The target was LptC, an LPS export ABC transporter protein from Flavobacteriaceae, possibly a single domain of it: MKIKFFSLIGILLLVSSCKTYTVPVESFKKQMTESDSGQLKTVEINHPGFYSQSNSNRNLNYEANSIKSIEVFDKKGNKVKLENSPKLEMRITKKDGKKNILLFDTVIVQNDTLKGARSRLIQNLTREIALIDIEKIEIQDSGKVYEYQ

The starting binder was a nanobody: QVQLVESGGGSVQAGGSLRLSCAASGRTSSIPLMAWFRQAPGKERENVAVIRFTPFPPYYAESVKGRFTISRDNAKNTVYLQMNSLKPEDTAVYYCAAISTRNKRAGDPSDYDYWGQGTQVTVSS

This is the structural model for those sequences.
């Protein structure tokens, strides 16, 4: 019986999606501000819900950054290009040691300041962090099933 | 299927205040943002302020920052523009606008799906 091998490959892919990447602050600033790539555009994501027969999904409409991909580094130092996605989360470590987790597609850079959100549903859960105060930027695929529509 | 109706325009002396209202009706549940634009005679229409439902705080054009405040009353489906310390340069027709479709930008007037009729604001010296 060979049908189970596809299930095992699927499990391995989920484990691989837990990888953490880094991006230097100066590279992040350049990529987010170059050629209007950090400008916001309206998007819609599908929320697979706890579903009954009557209503299975709720779409969320919000503004996301318009960057298509971001160059980052894996743990071995290899350059990797990540496609923009509602699944990506950012961890910002400040020079004072404080950490902030933001939704990557809500993050922009304006006036040497990183701005982003911790939630697409709760409006007042936003952060503004001066780039000079940032020690480290990490990006991770959360493994969630949200996709742009 | 969204209608936007502005009100609150008028004439005021420099240094005065006005409050614009934009009442939205129809299918308003899918609107991620609304904005105020203005157009002075002989000039291009320009973005003044944007209010976002999630997740970002309001945006303001540099020329009005600190003087204008955009706000929303969700129960009334109404967006407001409080305009303080008005200057003659603020004289224009003010338009309320909304985006309801994907892949649109808040700063680009051509990307807005719905527009009100406009309300005149005149600031005299």
């Amino acid at each position: 019986m060979k049908i189970k091998f596809f299930s095992l490959i699927g499990i391995l892919l989920l484990v691989s999606s837990c990888k953490t990447y880094t991006v230097p602050v100066e590279s992040f600033k350049k990529q987010m501000t170059e050629s209007d790539s950090g400008q916001l555009k309206t998007v819609e994501i599908n929320h697979p819900g706890f579903y009954s027969q009557s209503n299975s999904n709720r779409n969320l409409n919000y503004e996301a950054n318009s960057i298509k991909s971001i160059e980052v580094f894996d743990k071995k130092g290899n350059k990797v290009k990540l496609e923009n996605s509602p699944k990506l989360e950012m961890r910002i470590t400040k020079k004072d040691g404080k950490k902030n987790i933001l939704l990557f597609d809500t993050v922009i850079v304006q006036n040497d300041t990183l701005k982003g959100a911790r939630s697409r549903l709760i409006q007042n859960l936003t952060r503004e962090i001066a780039l000079i105060d940032i020690e480290k930027i990490e990006i991770q695929d959360s493994g969630k099933v949200y996709e742009y529509q | 299927q969204v209608q936007l109706v502005e009100s609150g325009g008028g004439s005021v002396q420099a240094g005065g205040s006005l409050r614009l209202s934009c009442a939205a009706s129809g299918r308003t549940s899918s609107i991620p943002l609304m904005a105020w634009f203005r157009q002075a005679p002989g000039k291009e229409r320009e973005n003044v302020a944007v209010i976002r439902f999630t997740p970002f705080p309001p945006y303001y054009a540099e020329s009005v920052k600190g003087r204008f405040t955009i706000s929303r009353d969700n129960a009334k489906n109404t967006v407001y523009l409080q305009m303080n310390s008005l200057k003659p340069e603020d004289t224009a027709v003010y338009y309320c606008a909304a985006i309801s479709t994907r892949n649109k930008r808040a700063g680009d007037p051509s990307d807005y799906d719905y527009w009100g009729q406009g309300t005149q604001v005149t600031v005299s010296s």

Residues are numbered sequentially along each chain, not by an antibody scheme. Every structure and effect on binding described here was computed rather than measured.

The site consisted mainly of target strands and adjoining loops. The binder's CDR3 hydrogen-bonded through its backbone to target T42, while CDR1 rested against target T42, N61 and E63. In CDR2, R52 formed a salt bridge with target E63, and P55 and F56 covered a patch around target T106.

## Trial 1: P32Y + R52N + P57I

Together, P32Y + R52N + P57I were predicted to weaken binding greatly. In the parent (the best design so far), P32 had touched target T42 and N61, R52 had paired with target E63, and P57 had made little contact. The variant could not be placed reliably. Losing the charge pair or crowding CDR1 with tyrosine might have been responsible, but the effects could not be separated.

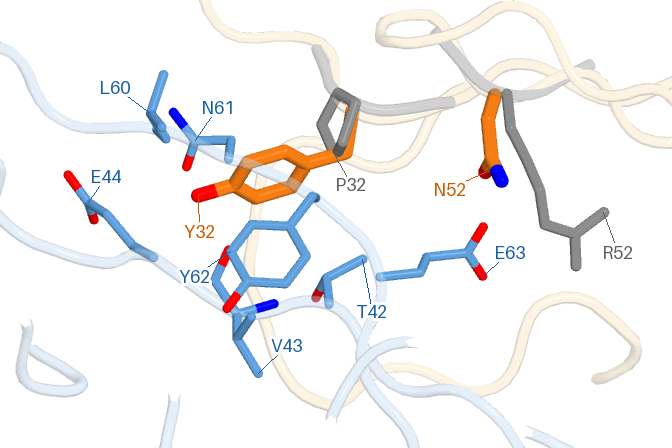
P32Y and R52N overlaid on the parent's pose near target T42, N61 and E63, with old side chains gray, new ones orange and target residues blue. These views use one predicted model apiece and draw its polar contacts as dashes; the description keeps to bonds found in a majority of the models.

## Trial 2: L33H + I99T + R102L

The model rated L33H + I99T + R102L far less likely to bind. Binder L33 had lain against target E63, I99 had grazed target T42, and R102 had bonded to target E44 and Q149. Two hydrophobic side chains became polar and a charged one became hydrophobic, but no dependable complex emerged to show which change mattered.

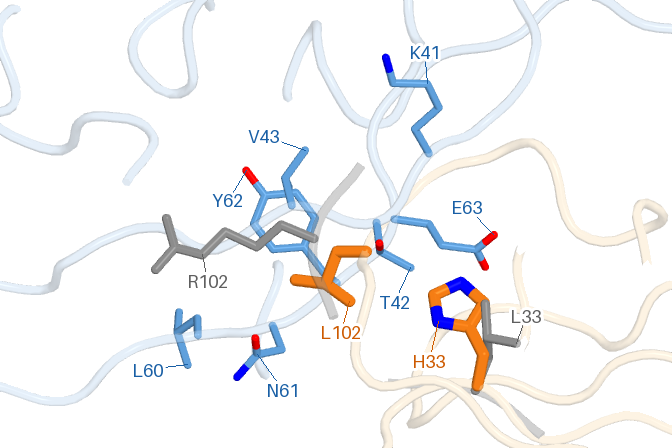
R102L and L33H overlaid on the parent's pose, with target T42, V43 and E63.

## Trial 3: P55H

P55H left predicted binding about the same, and the parent was retained. Histidine kept proline's contacts with target T106 and A117, reached T126 and hydrogen-bonded to the T106 backbone. However, binder T54 lost its hold on target R120, which may have cancelled the gain.

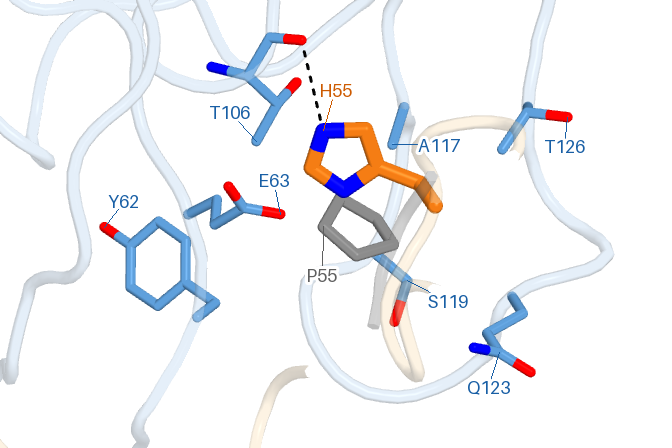
P55H beside target T106, A117 and T126.

## Trial 4: F53R + P55H + F56Y

F53R + P55H + F56Y was predicted to strengthen binding and became the parent. In a shifted pose, binder Y56 kept the ring contacts with target L40, E63 and T106 and added I108. It also hydrogen-bonded to the target backbone at E63 and T106, as its new hydroxyl would allow.

Binder H55 bonded to the target T106 backbone and lay across K115, G116, A117 and T126. Binder R53 settled against target Q123, which phenylalanine had only brushed, while binder T54 again released target R120. This trial alone could not divide the credit among the substitutions.

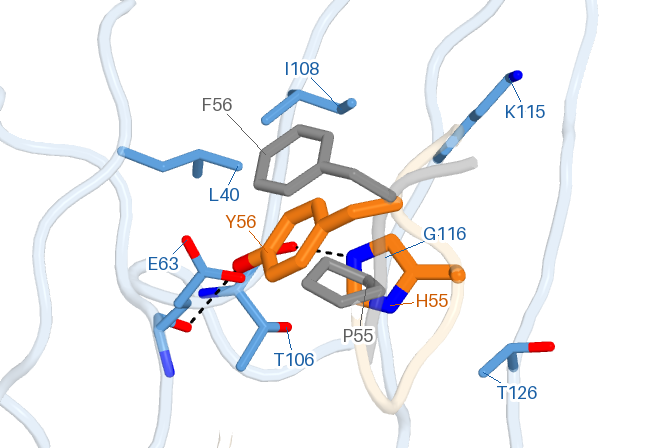
F56Y and P55H near target E63, T106 and I108, with the old binder overlaid on the new pose.

## Trial 5: P32V + Y56S + T101Y

With P32V + Y56S + T101Y, predicted binding fell sharply. Binder P32 had touched only target Y62 since the shift, and valine added T42 and N61. Binder Y101 preserved a backbone hydrogen bond to target T42. Serine at binder position 56 lost all of tyrosine's contacts, making it the likeliest cause.

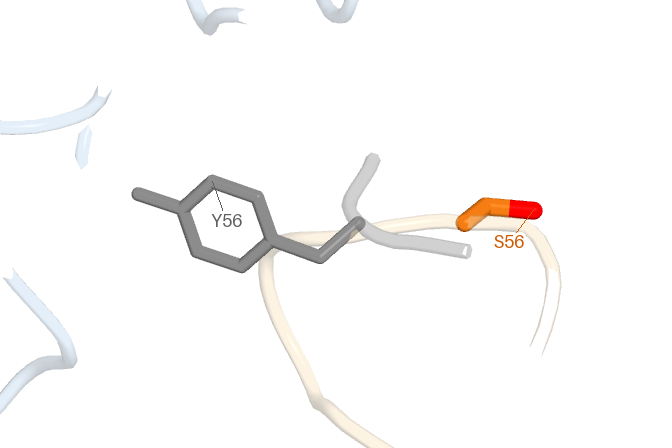
Y56S, with the old binder overlaid on the new pose and no target residue near enough to draw.

## Trial 6: P57L

P57L made the nanobody less likely to bind, by the model. Proline had skimmed target I108 and Q110, and leucine merely skimmed Q110 and K115, so contacts did not explain the loss. Proline's rigid ring may have helped position binder H55 and Y56.

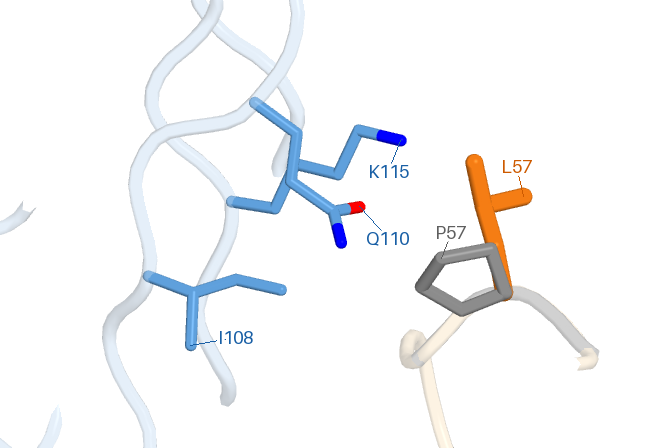
P57L near target I108, Q110 and K115.

## Trial 7: S30Y + T54V + I99M

Much weaker binding was predicted for S30Y + T54V + I99M. All three original residues had made only marginal contact. Binder Y30 now met target L60 and V54 met target T126, while M99 stayed peripheral and binder R105 lost its packing against target K41. These changes did not readily account for so large a drop.

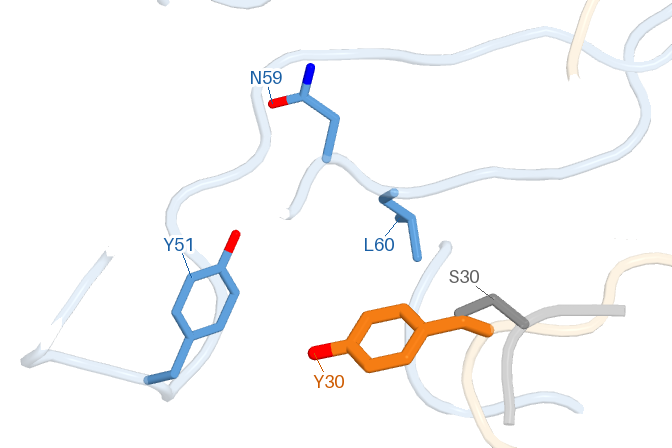
S30Y near target Y51, N59 and L60.

## Trial 8: Y56S

On its own, Y56S was predicted to weaken binding severely. No reliable pose remained. Serine retained a hydroxyl but lacked the ring that had covered target L40 and I108, and was probably too short to reach tyrosine's hydrogen-bond partners. This substitution could have sufficed to cause the loss in trial 5.

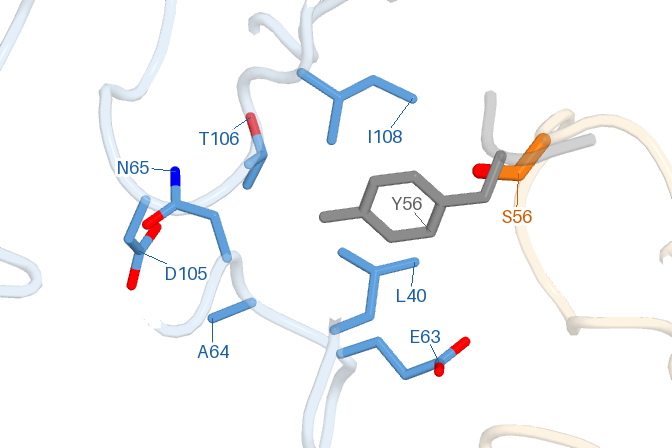
Y56S overlaid on the parent's pose, with target L40, E63, T106 and I108.

## Trial 9: Y56F

The reversion Y56F left the design far less likely to bind, by the model. Phenylalanine still sat against target L40, T106 and I108, but contact with E63 and both hydrogen bonds to the target backbone vanished. Since only a hydroxyl had been removed, those bonds appeared central to this parent's interface.

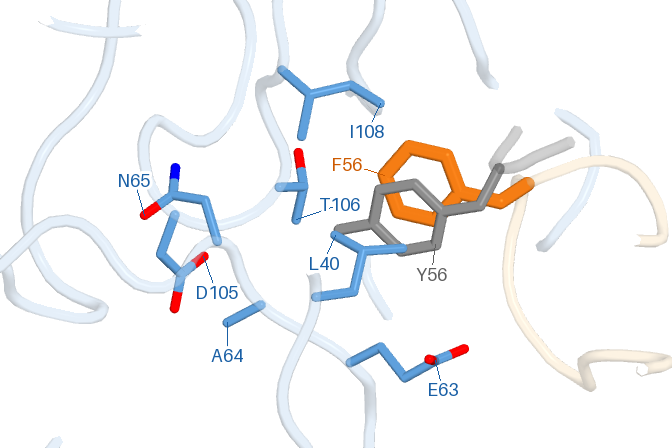
Y56F among target L40, E63, T106 and I108.

## Trial 10: R53L

R53L brought a large loss in predicted binding. Leucine maintained arginine's contact with target Q123 and added N124, so packing offered no explanation. This polar target loop may have preferred a long, charged hydrogen-bond donor to a hydrophobic side chain.

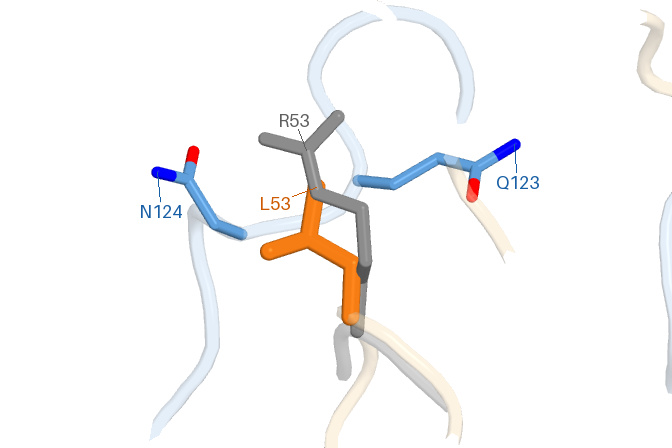
R53L beside target Q123 and N124, with the old binder overlaid on the new pose.

## Trial 11: Y56H

According to the model, Y56H made binding much less likely. Histidine touched target L40 and I108 but lost E63 and T106, and binder R105 slipped off target K41. Although aromatic and polar, the smaller ring apparently could not match tyrosine's reach to the target backbone.

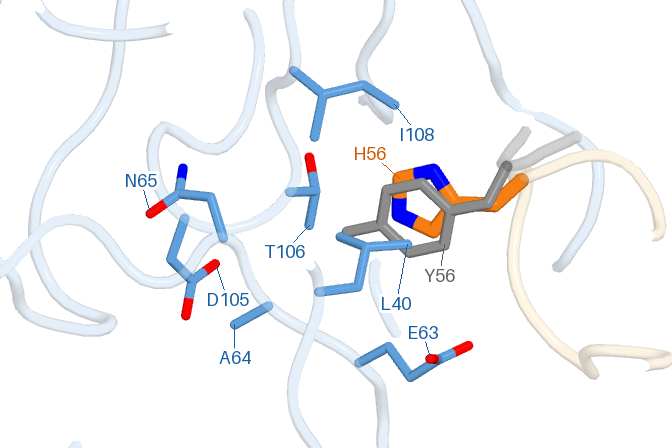
Y56H with target L40, E63, T106 and I108.

## Trial 12: R102K

R102K made little difference to predicted binding and was not adopted. Lysine preserved the packing against target V43, E44 and Q149 and the hydrogen bond to the Q149 backbone, but lost the E44 salt bridge. That bridge therefore seemed dispensable, at least while a long, positive side chain remained.

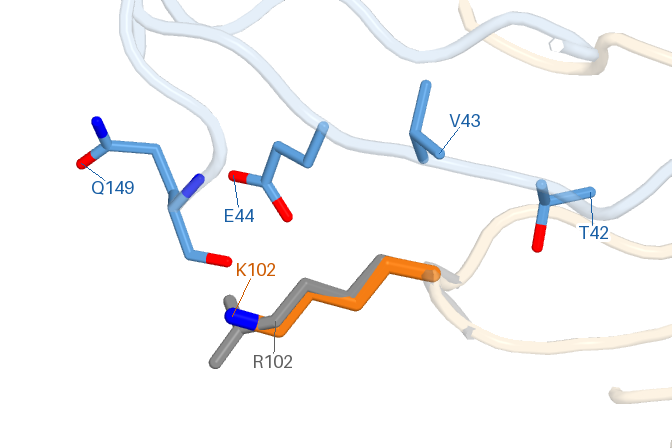
R102K beside target V43, E44 and Q149.

## Trial 13: H55L

H55L was predicted to weaken binding. Leucine covered much of the same surface but lost target K115, and its side chain could not hydrogen-bond to the target T106 backbone. Binder R52 also lost contact with target L40. Histidine's polarity probably helped in this parent, although introducing it alone in trial 3 had brought no net gain.

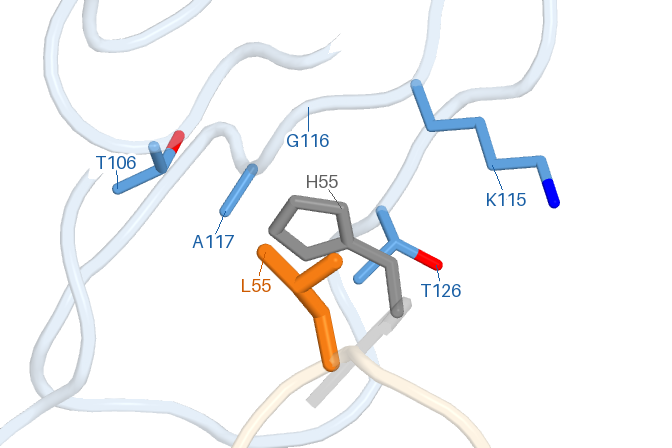
H55L near target T106, K115, A117 and T126.

## Trial 14: P32V

P32V made the design more likely to bind, by the model, and was carried forward. Where proline had touched only target Y62, valine also reached T42 and N61. The fit of this compact, branched side chain seemingly outweighed the loss of binder R102's hydrogen bond to target Q149. In trial 5, its companions had evidently masked the benefit.

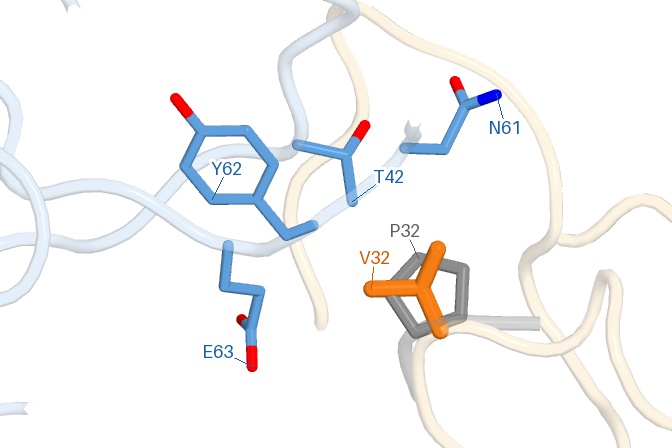
P32V against target T42, N61 and Y62.

## Trial 15: R105E

The charge reversal R105E was predicted to weaken binding drastically. Arginine had hydrogen-bonded to target Q39, S66 and the L40 backbone while lying along K41, and the variant had no trustworthy placement. Glutamate could not donate those bonds, a plausible reason for the loss despite the nearby positive lysine.

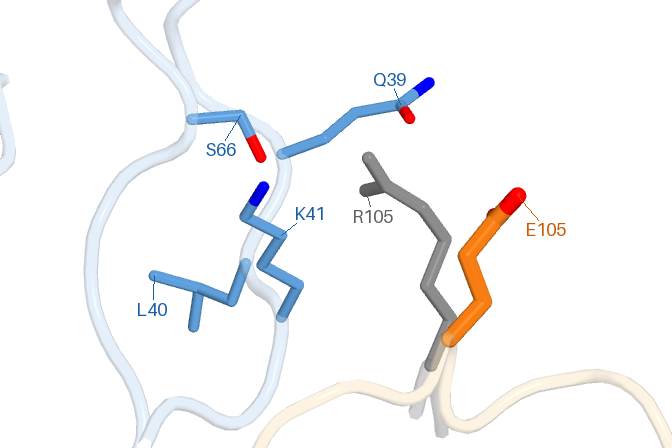
R105E overlaid on the parent's pose, with target Q39, L40, K41 and S66.

## Trial 16: T101Y

Predicted binding was essentially unchanged by T101Y, so the parent stayed. Both residues hydrogen-bonded to target T42 through their own backbone, which probably explained why a much larger side chain was tolerated.

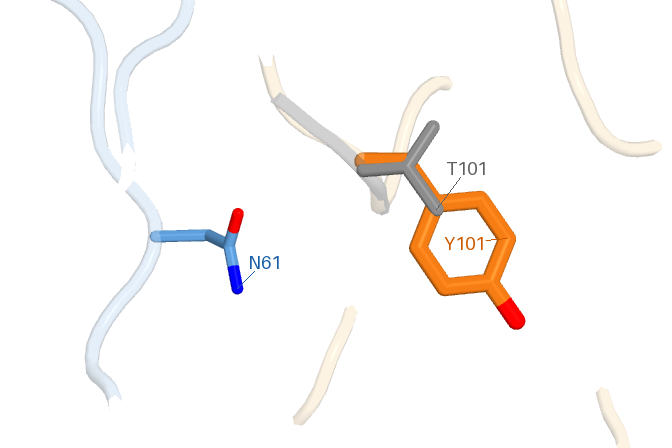
T101Y near target N61.

## What the target wanted

The best design carried P32V + F53R + P55H + F56Y: QVQLVESGGGSVQAGGSLRLSCAASGRTSSIVLMAWFRQAPGKERENVAVIRRTHYPPYYAESVKGRFTISRDNAKNTVYLQMNSLKPEDTAVYYCAAISTRNKRAGDPSDYDYWGQGTQVTVSS

It was far more likely to bind than the starting nanobody, by the model, and its interface was predicted with confidence. In this complex, binder R53 hydrogen-bonded to the target backbone at S119, I122 and Q123, suggesting a reason for leucine's poor showing there.

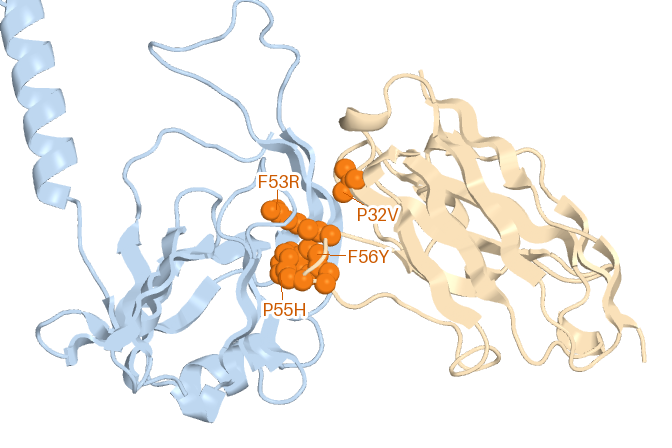
The final complex, with the target pale blue, the binder pale orange and the substituted side chains as orange spheres.

The predictions favored side chains that combined packing with hydrogen bonds to the target's backbone. The clearest case was tyrosine at binder position 56, anchored at target E63 and T106, which serine, phenylalanine and histidine all failed to replace. Nearby, the binder did best with histidine at 55, arginine at 53 and proline at 57, while valine suited position 32. Binder R52 retained its salt bridge to target E63, though it was never tested alone.

In CDR3, the favored designs held target T42 through the backbone of binder residues 101, 103 and 104, and kept arginine at 105. Binder position 101 accepted tyrosine, and 102 accepted lysine. The predictions argued against leucine at binder positions 53, 55 or 57, against glutamate at 105, and against assuming that more packing at the rim would strengthen binding.